The target is ketosteroid isomerase from Cyanobacteriota: MSKELIEQAVAGYFDNMVAMNPQGWVDNFAEDGIVYDPVGNPPSIAHETFQDFFGMLSSFFKNIEISKDSIFISANQAAVKWTMKVVAKNDKNASTEGISIFEINEAGKIQKVSAYWDDTALRSQLQGSKNS

The starting antibody Fv, numbered sequentially along each chain: VH: QVQLVQSGAEVKKPGASVKVSCKAFGYTFEWNPTHWVRQAPGQGLEWVGWISILLGITRYAQKFQGRVTMTRDTSISTAYMELSRLRSDDTAVYYCARPDIGRYFSLGSWGQGTMVTVSS VL: DIQMTQSPSSVSASVGDRVTIACQASQYISNNLNWYQQRPGKAPQLLIYKASKLQSGVPSRFSGSGSGTDFTLTINSLQPEDFATYYCQQANTYPWTFGGGTKLEIK

The two are predicted to dock like this:
Amino acid sequence: MSKELIEQAVAGYFDNMVAMNPQGWVDNFAEDGIVYDPVGNPPSIAHETFQDFFGMLSSFFKNIEISKDSIFISANQAAVKWTMKVVAKNDKNASTEGISIFEINEAGKIQKVSAYWDDTALRSQLQGSKNS
Amino acid sequence: QVQLVQSGAEVKKPGASVKVSCKAFGYTFEWNPTHWVRQAPGQGLEWVGWISILLGITRYAQKFQGRVTMTRDTSISTAYMELSRLRSDDTAVYYCARPDIGRYFSLGSWGQGTMVTVSS
Amino acid sequence: DIQMTQSPSSVSASVGDRVTIACQASQYISNNLNWYQQRPGKAPQLLIYKASKLQSGVPSRFSGSGSGTDFTLTINSLQPEDFATYYCQQANTYPWTFGGGTKLEIK
Repeated sequence: MSKELIEQAVAGYFDNMVAMNPQGWVDNFAEDGIVYDPVGNPPSIAHETFQDFFGMLSSFFKNIEISKDSIFISANQAAVKWTMKVVAKNDKNASTEGISIFEINEAGKIQKVSAYWDDTALRSQLQGSKNS
Repeated sequence: QVQLVQSGAEVKKPGASVKVSCKAFGYTFEWNPTHWVRQAPGQGLEWVGWISILLGITRYAQKFQGRVTMTRDTSISTAYMELSRLRSDDTAVYYCARPDIGRYFSLGSWGQGTMVTVSS
Repeated sequence: DIQMTQSPSSVSASVGDRVTIACQASQYISNNLNWYQQRPGKAPQLLIYKASKLQSGVPSRFSGSGSGTDFTLTINSLQPEDFATYYCQQANTYPWTFGGGTKLEIK
């Protein structure tokens, strides 16, 4: 497994999320590729749920920026520390961080991604007016 | 497991207003929108609108625009729907409903319904 | 608004029968079609989402098919608890709209 194939899959995952490009995002996944996001929630199959996922993102956010702060590659896997900054539809800004673990198959497609993050701080930064 | 518990039945005169509450239990309230759907006696289901709980943004079906207001209080995990200038054809059961995580385009959890009767 | 037309409006059937219910959208909605079951005096319950995906806990005798404008709910080997009203609903475009319902009655 070349390091370059792993790097391409990881870049495709984040770059297409930033671009709000559902088809470009899901094209990085194996047909049975699984998403745990965050880990602890029920998993999803990316090719089955990507339209709902991006529908949710576009309903919440005007803009998403993601930096890949550190990338560590071993065997067919990558561990990525990231920071996400968002501008929500209510014009509030927020920032959060997490770690995602990617498993890449022999075709260079994401077989599994496991996202470790806690959304509490993000939610508190974005919360709109109470009784509007 | 998500559970939605609604306020009790209401009887109103034409021209009055009603405010129905929907308290959520279970998973994180803020990420999932709350939808409101009504059903007149013996009739089908009609979508009224939804509210983004986290952001406070709303969208209403056109026929309710100007008469419906959807709000929420995240500190008590409760969504509200207020319908003003009531008419007899607003008599219906009003349901709150919300999607499951990762399935935002279907309504996996429903409240028990609140009967609103509008009569002179 | 997208109008959803269900047929038939009612059907009588026996336990063990196979029943099909049709739903037609006035516009292309891809696979953004849900099916709900509503028992008398109860809230609706989601059966099928994305035209063909079974909600957790729904028996495999329920199936959905179709895309675009024409959709079908099929119940194989009807059970006593399946006698209810069934609604299709499109989630492609706001406002979300429901079909008129199909009442399934015991023969």

Every structure and binding effect described here is predicted by computation, not measured.

Problem: What does the heavy-chain substitution G102H, in CDR-H3, do to the starting design?

Solution: Predicted affinity increases greatly. Glycine only grazes target T49 and D52, whereas histidine packs against target S44 and T49 and hydrogen-bonds to the backbone of P42. A polar ring seems to suit this site by filling space while reaching an available backbone group. This variant becomes the template, the best design so far, on which further substitutions are made.

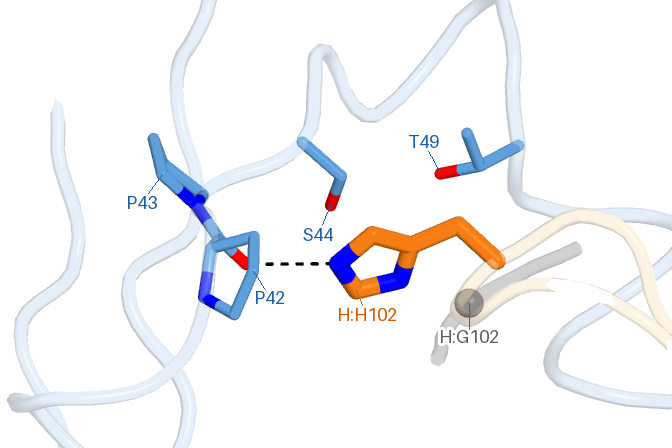
Heavy-chain G102H, with the old residue gray, the new one orange, and target P42, P43, S44 and T49 blue. In every panel, a dashed line is a polar contact in that particular model; the description keeps to bonds found in a majority of the models.

Problem: How does heavy-chain F105I, also in CDR-H3, fare?

Solution: Predicted affinity decreases sharply, so the template keeps F105. Phenylalanine rests against target D52 and G55, and its backbone hydrogen-bonds to D52. Isoleucine holds no steady contact. A flat ring probably lies against the helix at that glycine better than a short, branched side chain can.

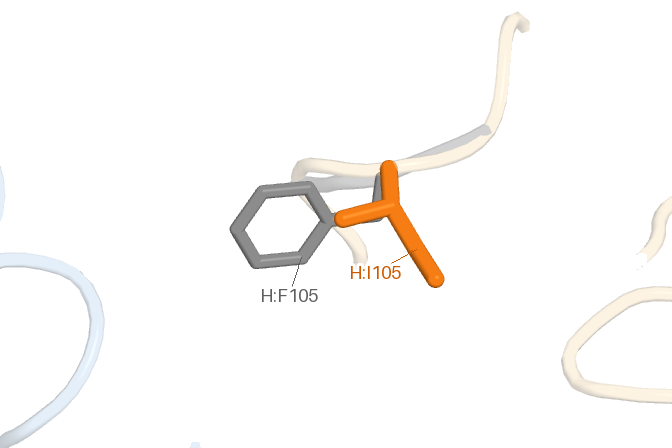
Heavy-chain F105I, with the old binder laid onto the new pose and no target residue close enough to draw.

Problem: What follows from heavy-chain S52P in CDR-H2?

Solution: The result is a large decrease in predicted affinity, and serine stays. Serine only brushes target F60, yet the proline variant cannot be placed reliably on the target. Proline restricts the backbone and may distort the loop, though no dependable contacts confirm this.

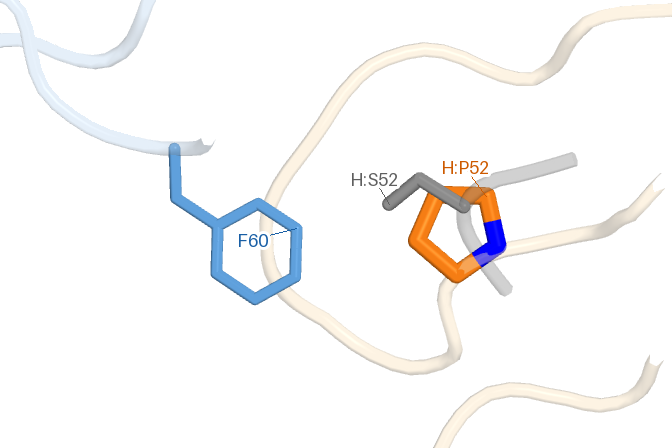
Heavy-chain S52P beside target F60.

Problem: What is the effect of heavy-chain H102R in CDR-H3?

Solution: Predicted affinity decreases, and histidine is retained. Arginine still packs against target S44 and T49, but its hydrogen bond goes to the backbone of P43 instead of P42. Heavy-chain I101 also loses contact with target P42. The long, flexible side chain apparently fits this loop less well than a ring.

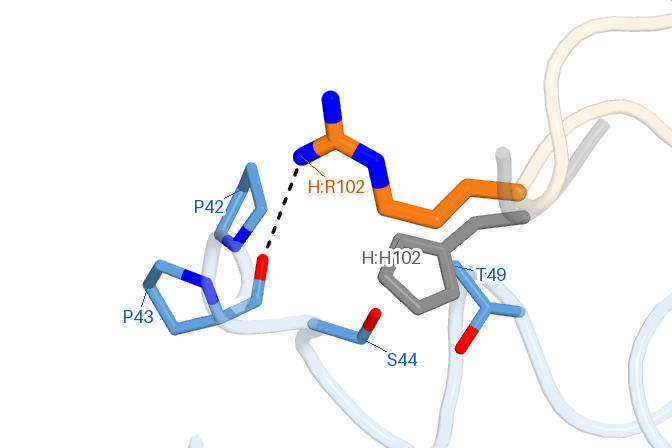
Heavy-chain H102R with target P42, P43, S44 and T49.

Problem: How does heavy-chain Y104W, in CDR-H3, compare with the template?

Solution: It increases predicted affinity and is carried forward. Tryptophan gives up tyrosine's hydrogen bond to target S59, but keeps the backbone hydrogen bond to target D52 and extends the packing from M56 and S59 to D52 and G55. Wider coverage of this helix appears to outweigh the lost bond.

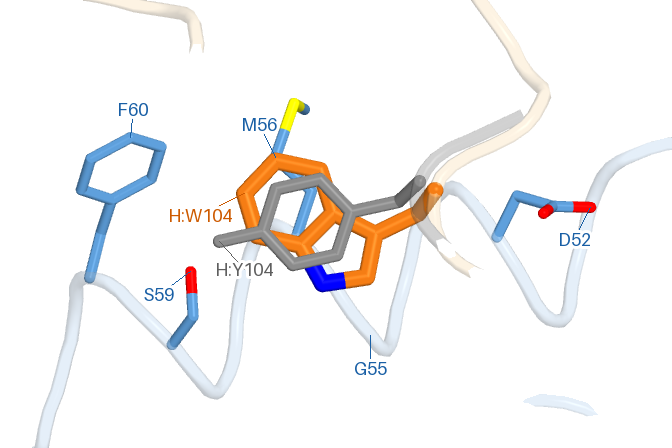
Heavy-chain Y104W with target D52, G55, M56, S59 and F60.

Problem: What happens with heavy-chain H102L in CDR-H3?

Solution: This trial decreases predicted affinity, leaving the template as it is. Leucine preserves the packing against target S44 and T49, but its hydrocarbon side chain cannot hydrogen-bond to P42. Neighboring heavy-chain I101 also loses target N41 and P42. Filling the space is probably not enough.

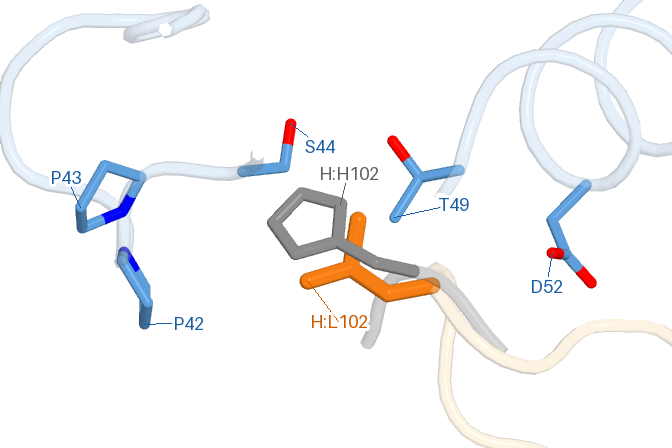
Heavy-chain H102L with target P42, P43, S44, T49 and D52.

Problem: What does heavy-chain L55H do in CDR-H2?

Solution: Predicted affinity decreases steeply, and leucine remains. Leucine nestles among target F60, A88, K89 and N90, while the histidine variant has no trustworthy modelled position on the target. A polar ring may be a poor replacement for greasy packing, but that is inferred from the old contacts alone.

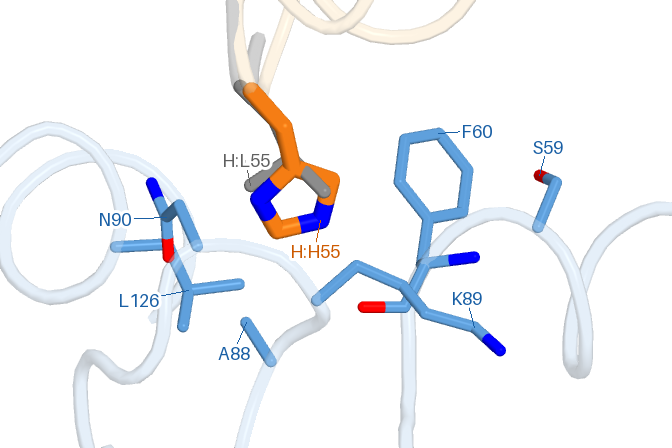
Heavy-chain L55H, laid onto the earlier design's pose, with target S59, F60, A88, K89, N90 and L126.

Problem: What comes of heavy-chain F29Y in CDR-H1?

Solution: Predicted affinity increases, and Y29 joins the template. Phenylalanine has no lasting target contact, and tyrosine only skims target N41 and M56. Nearby, heavy-chain W31 trades packing against target D119 for M56 and L126, heavy-chain W50 gains target S59, and heavy-chain L54 loses target F60 and L126. The benefit may therefore be indirect, arising as neighboring side chains resettle.

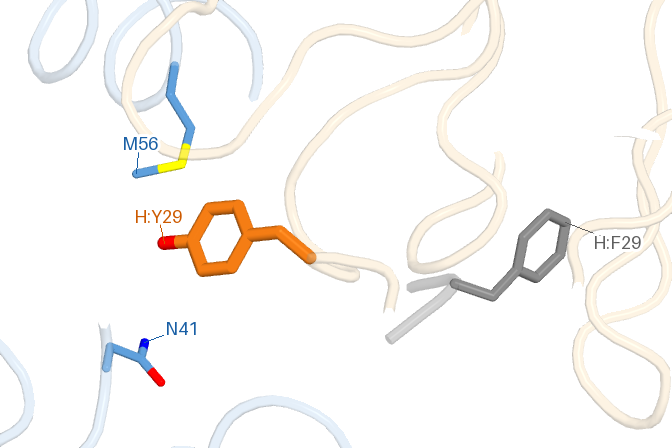
Heavy-chain F29Y, with the old binder laid onto the new pose, beside target N41 and M56.

Problem: How does the template respond to heavy-chain W104H in CDR-H3?

Solution: Its predicted affinity decreases, so tryptophan stays. Histidine keeps the contacts with target D52, G55 and M56 and adds a hydrogen bond to S59, but no longer packs against S59 or F60. Heavy-chain W50 and I57 lose target F60 too. As with tyrosine, that hydrogen bond seems worth less than a broad ring.

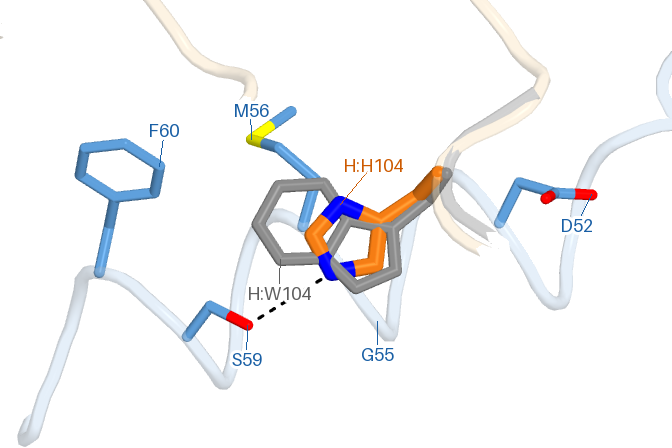
Heavy-chain W104H with target D52, G55, M56, S59 and F60.

Problem: Where does heavy-chain H102Y, in CDR-H3, leave the design?

Solution: Predicted affinity is about the same, and the template keeps histidine. Tyrosine reproduces both the hydrogen bond to the target's P42 backbone and the packing against S44 and T49, and also leans on P42. Either polar ring appears able to do the job.

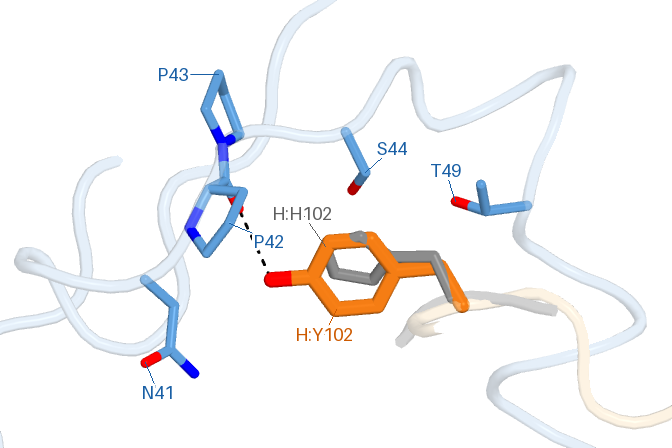
Heavy-chain H102Y with target N41, P42, P43, S44 and T49.

Problem: What if heavy-chain H102G returns this CDR-H3 position to glycine?

Solution: A decrease in predicted affinity follows, so histidine is kept. The hydrogen bond to target P42 and the packing against S44 and T49 give way to glancing contact with T49 and D52. Light-chain K53 gains a salt bridge to target E48, which apparently does not compensate.

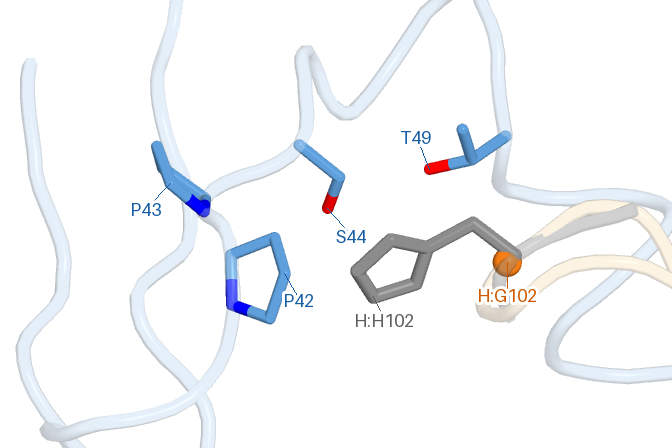
Heavy-chain H102G with target P42, P43, S44 and T49.

Problem: How does heavy-chain E30D, in CDR-H1, turn out?

Solution: Predicted affinity holds roughly steady, and glutamate stays. The shorter aspartate keeps the salt bridge to target R123 but loses glutamate's packing against it, suggesting that this packing contributes little.

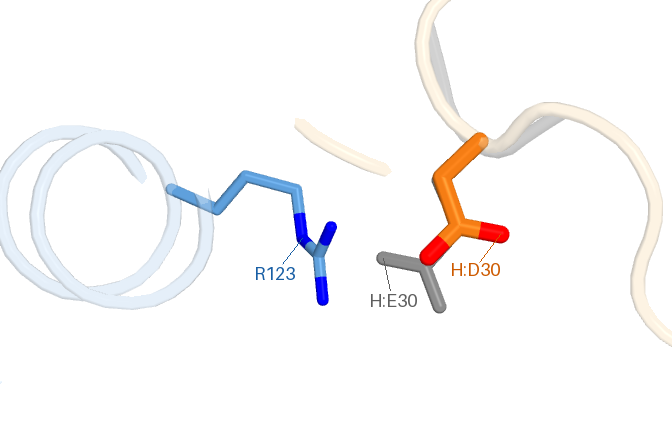
Heavy-chain E30D beside target R123.

Problem: What does a trial of heavy-chain T28I in CDR-H1 show?

Solution: There is no clear change in predicted affinity, and the template is unaltered. Neither threonine nor isoleucine steadily touches the target, which probably explains why the swap from polar to hydrophobic is tolerated.

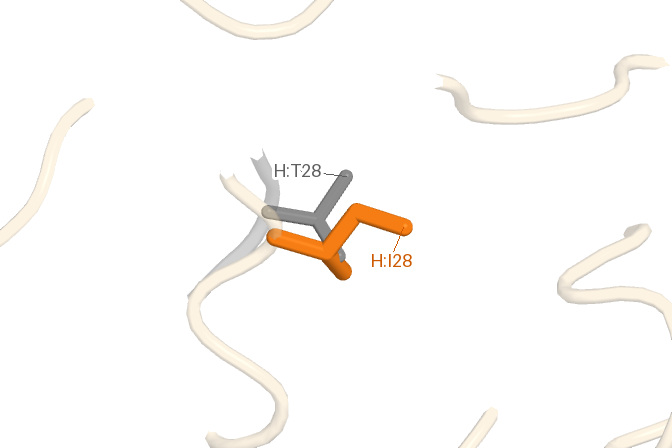
Heavy-chain T28I, with no target residue close enough to draw.

Problem: What results from heavy-chain W31Q in CDR-H1?

Solution: Predicted affinity decreases, and tryptophan is retained. Its large ring packs against target M56, F60, F61, L122, R123 and L126 and hydrogen-bonds to D119. Glutamine keeps only M56, and is likely too small and polar for this mostly hydrophobic patch.

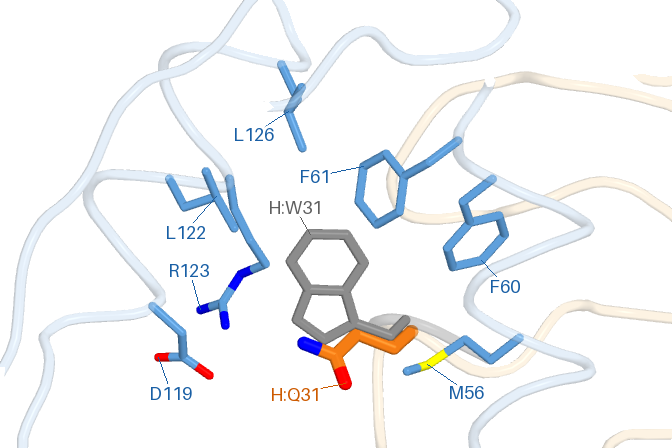
Heavy-chain W31Q with target M56, F60, F61, D119, L122, R123 and L126.

Problem: How does light-chain N31G, in CDR-L1, affect the design?

Solution: It leaves predicted affinity essentially unchanged and is not carried forward. Asparagine lies at the edge of the interface, just reaching target Q51. Glycine has no steady contact, so there seems to be little to lose.

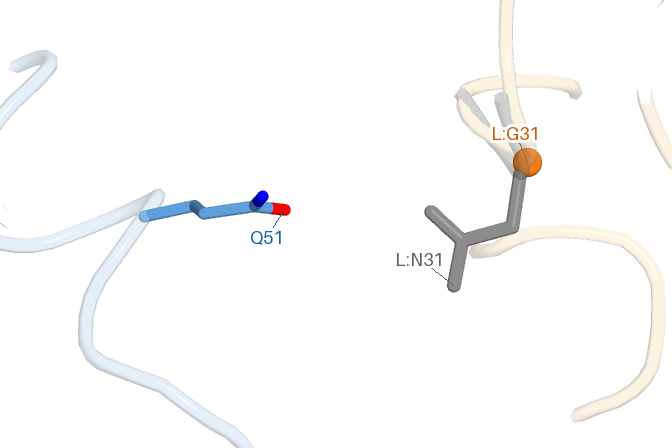
Light-chain N31G beside target Q51.

Problem: What is the outcome of heavy-chain W31L in CDR-H1?

Solution: The substitution decreases predicted affinity, so the template keeps tryptophan. Leucine reaches target M56 and F60 but loses F61, L122, R123, L126 and the hydrogen bond to D119. Taken with the glutamine trial, this suggests that the site rewards tryptophan's reach, and perhaps its hydrogen bond, beyond simple hydrophobicity.

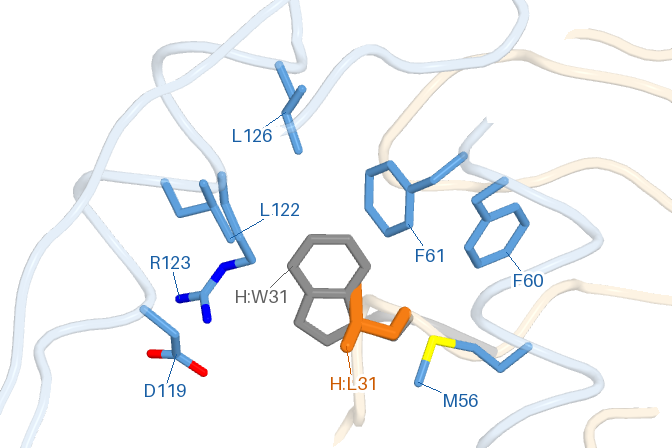
Heavy-chain W31L with target M56, F60, F61, D119, L122, R123 and L126.

Problem: What happens when heavy-chain E30R reverses a charge in CDR-H1?

Solution: Predicted affinity stays about level, and glutamate remains. Arginine still packs against target R123, but the salt bridge is replaced by two positive charges close together. The contacts do not explain the lack of a penalty, although water may screen the charges.

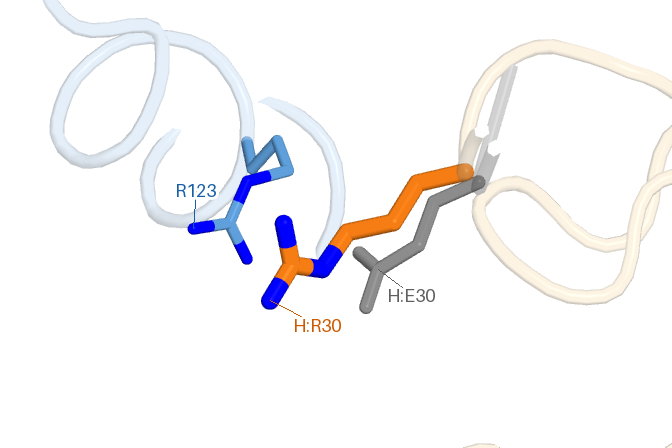
Heavy-chain E30R beside target R123.

The best design overall carries heavy-chain F29Y, G102H and Y104W, with a confidently modelled interface and a large increase in predicted affinity over the start: VH: QVQLVQSGAEVKKPGASVKVSCKAFGYTYEWNPTHWVRQAPGQGLEWVGWISILLGITRYAQKFQGRVTMTRDTSISTAYMELSRLRSDDTAVYYCARPDIHRWFSLGSWGQGTMVTVSS VL: DIQMTQSPSSVSASVGDRVTIACQASQYISNNLNWYQQRPGKAPQLLIYKASKLQSGVPSRFSGSGSGTDFTLTINSLQPEDFATYYCQQANTYPWTFGGGTKLEIK

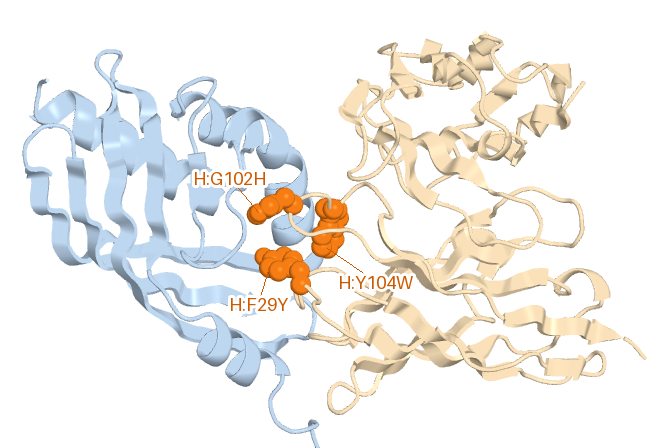
The whole final complex, with the target pale blue, the binder pale orange and the side chains that differ from the start as orange spheres.

Against this target, the predictions favor an interface carried by heavy-chain rings. Heavy-chain W31 covers the hydrophobic patch around target F60 and L122, while heavy-chain W104 and F105 lie along the helix bearing target D52 and G55. Heavy-chain position 102 does best with histidine or tyrosine, polar rings that hydrogen-bond to the target's P42 backbone. Tyrosine is preferred to phenylalanine at heavy-chain 29, probably for its effect on neighbors, and CDR-H2 is best left with hydrophobic L55 and small S52.

In the heavy chain, the predictions argue most strongly against proline at 52, histidine at 55 and isoleucine at 105. They also disfavor smaller side chains at 31 and 104, and glycine, leucine or arginine at 102. Heavy-chain 28 and 30 and light-chain 31 tolerate the substitutions tried, even the one that removes the salt bridge to target R123.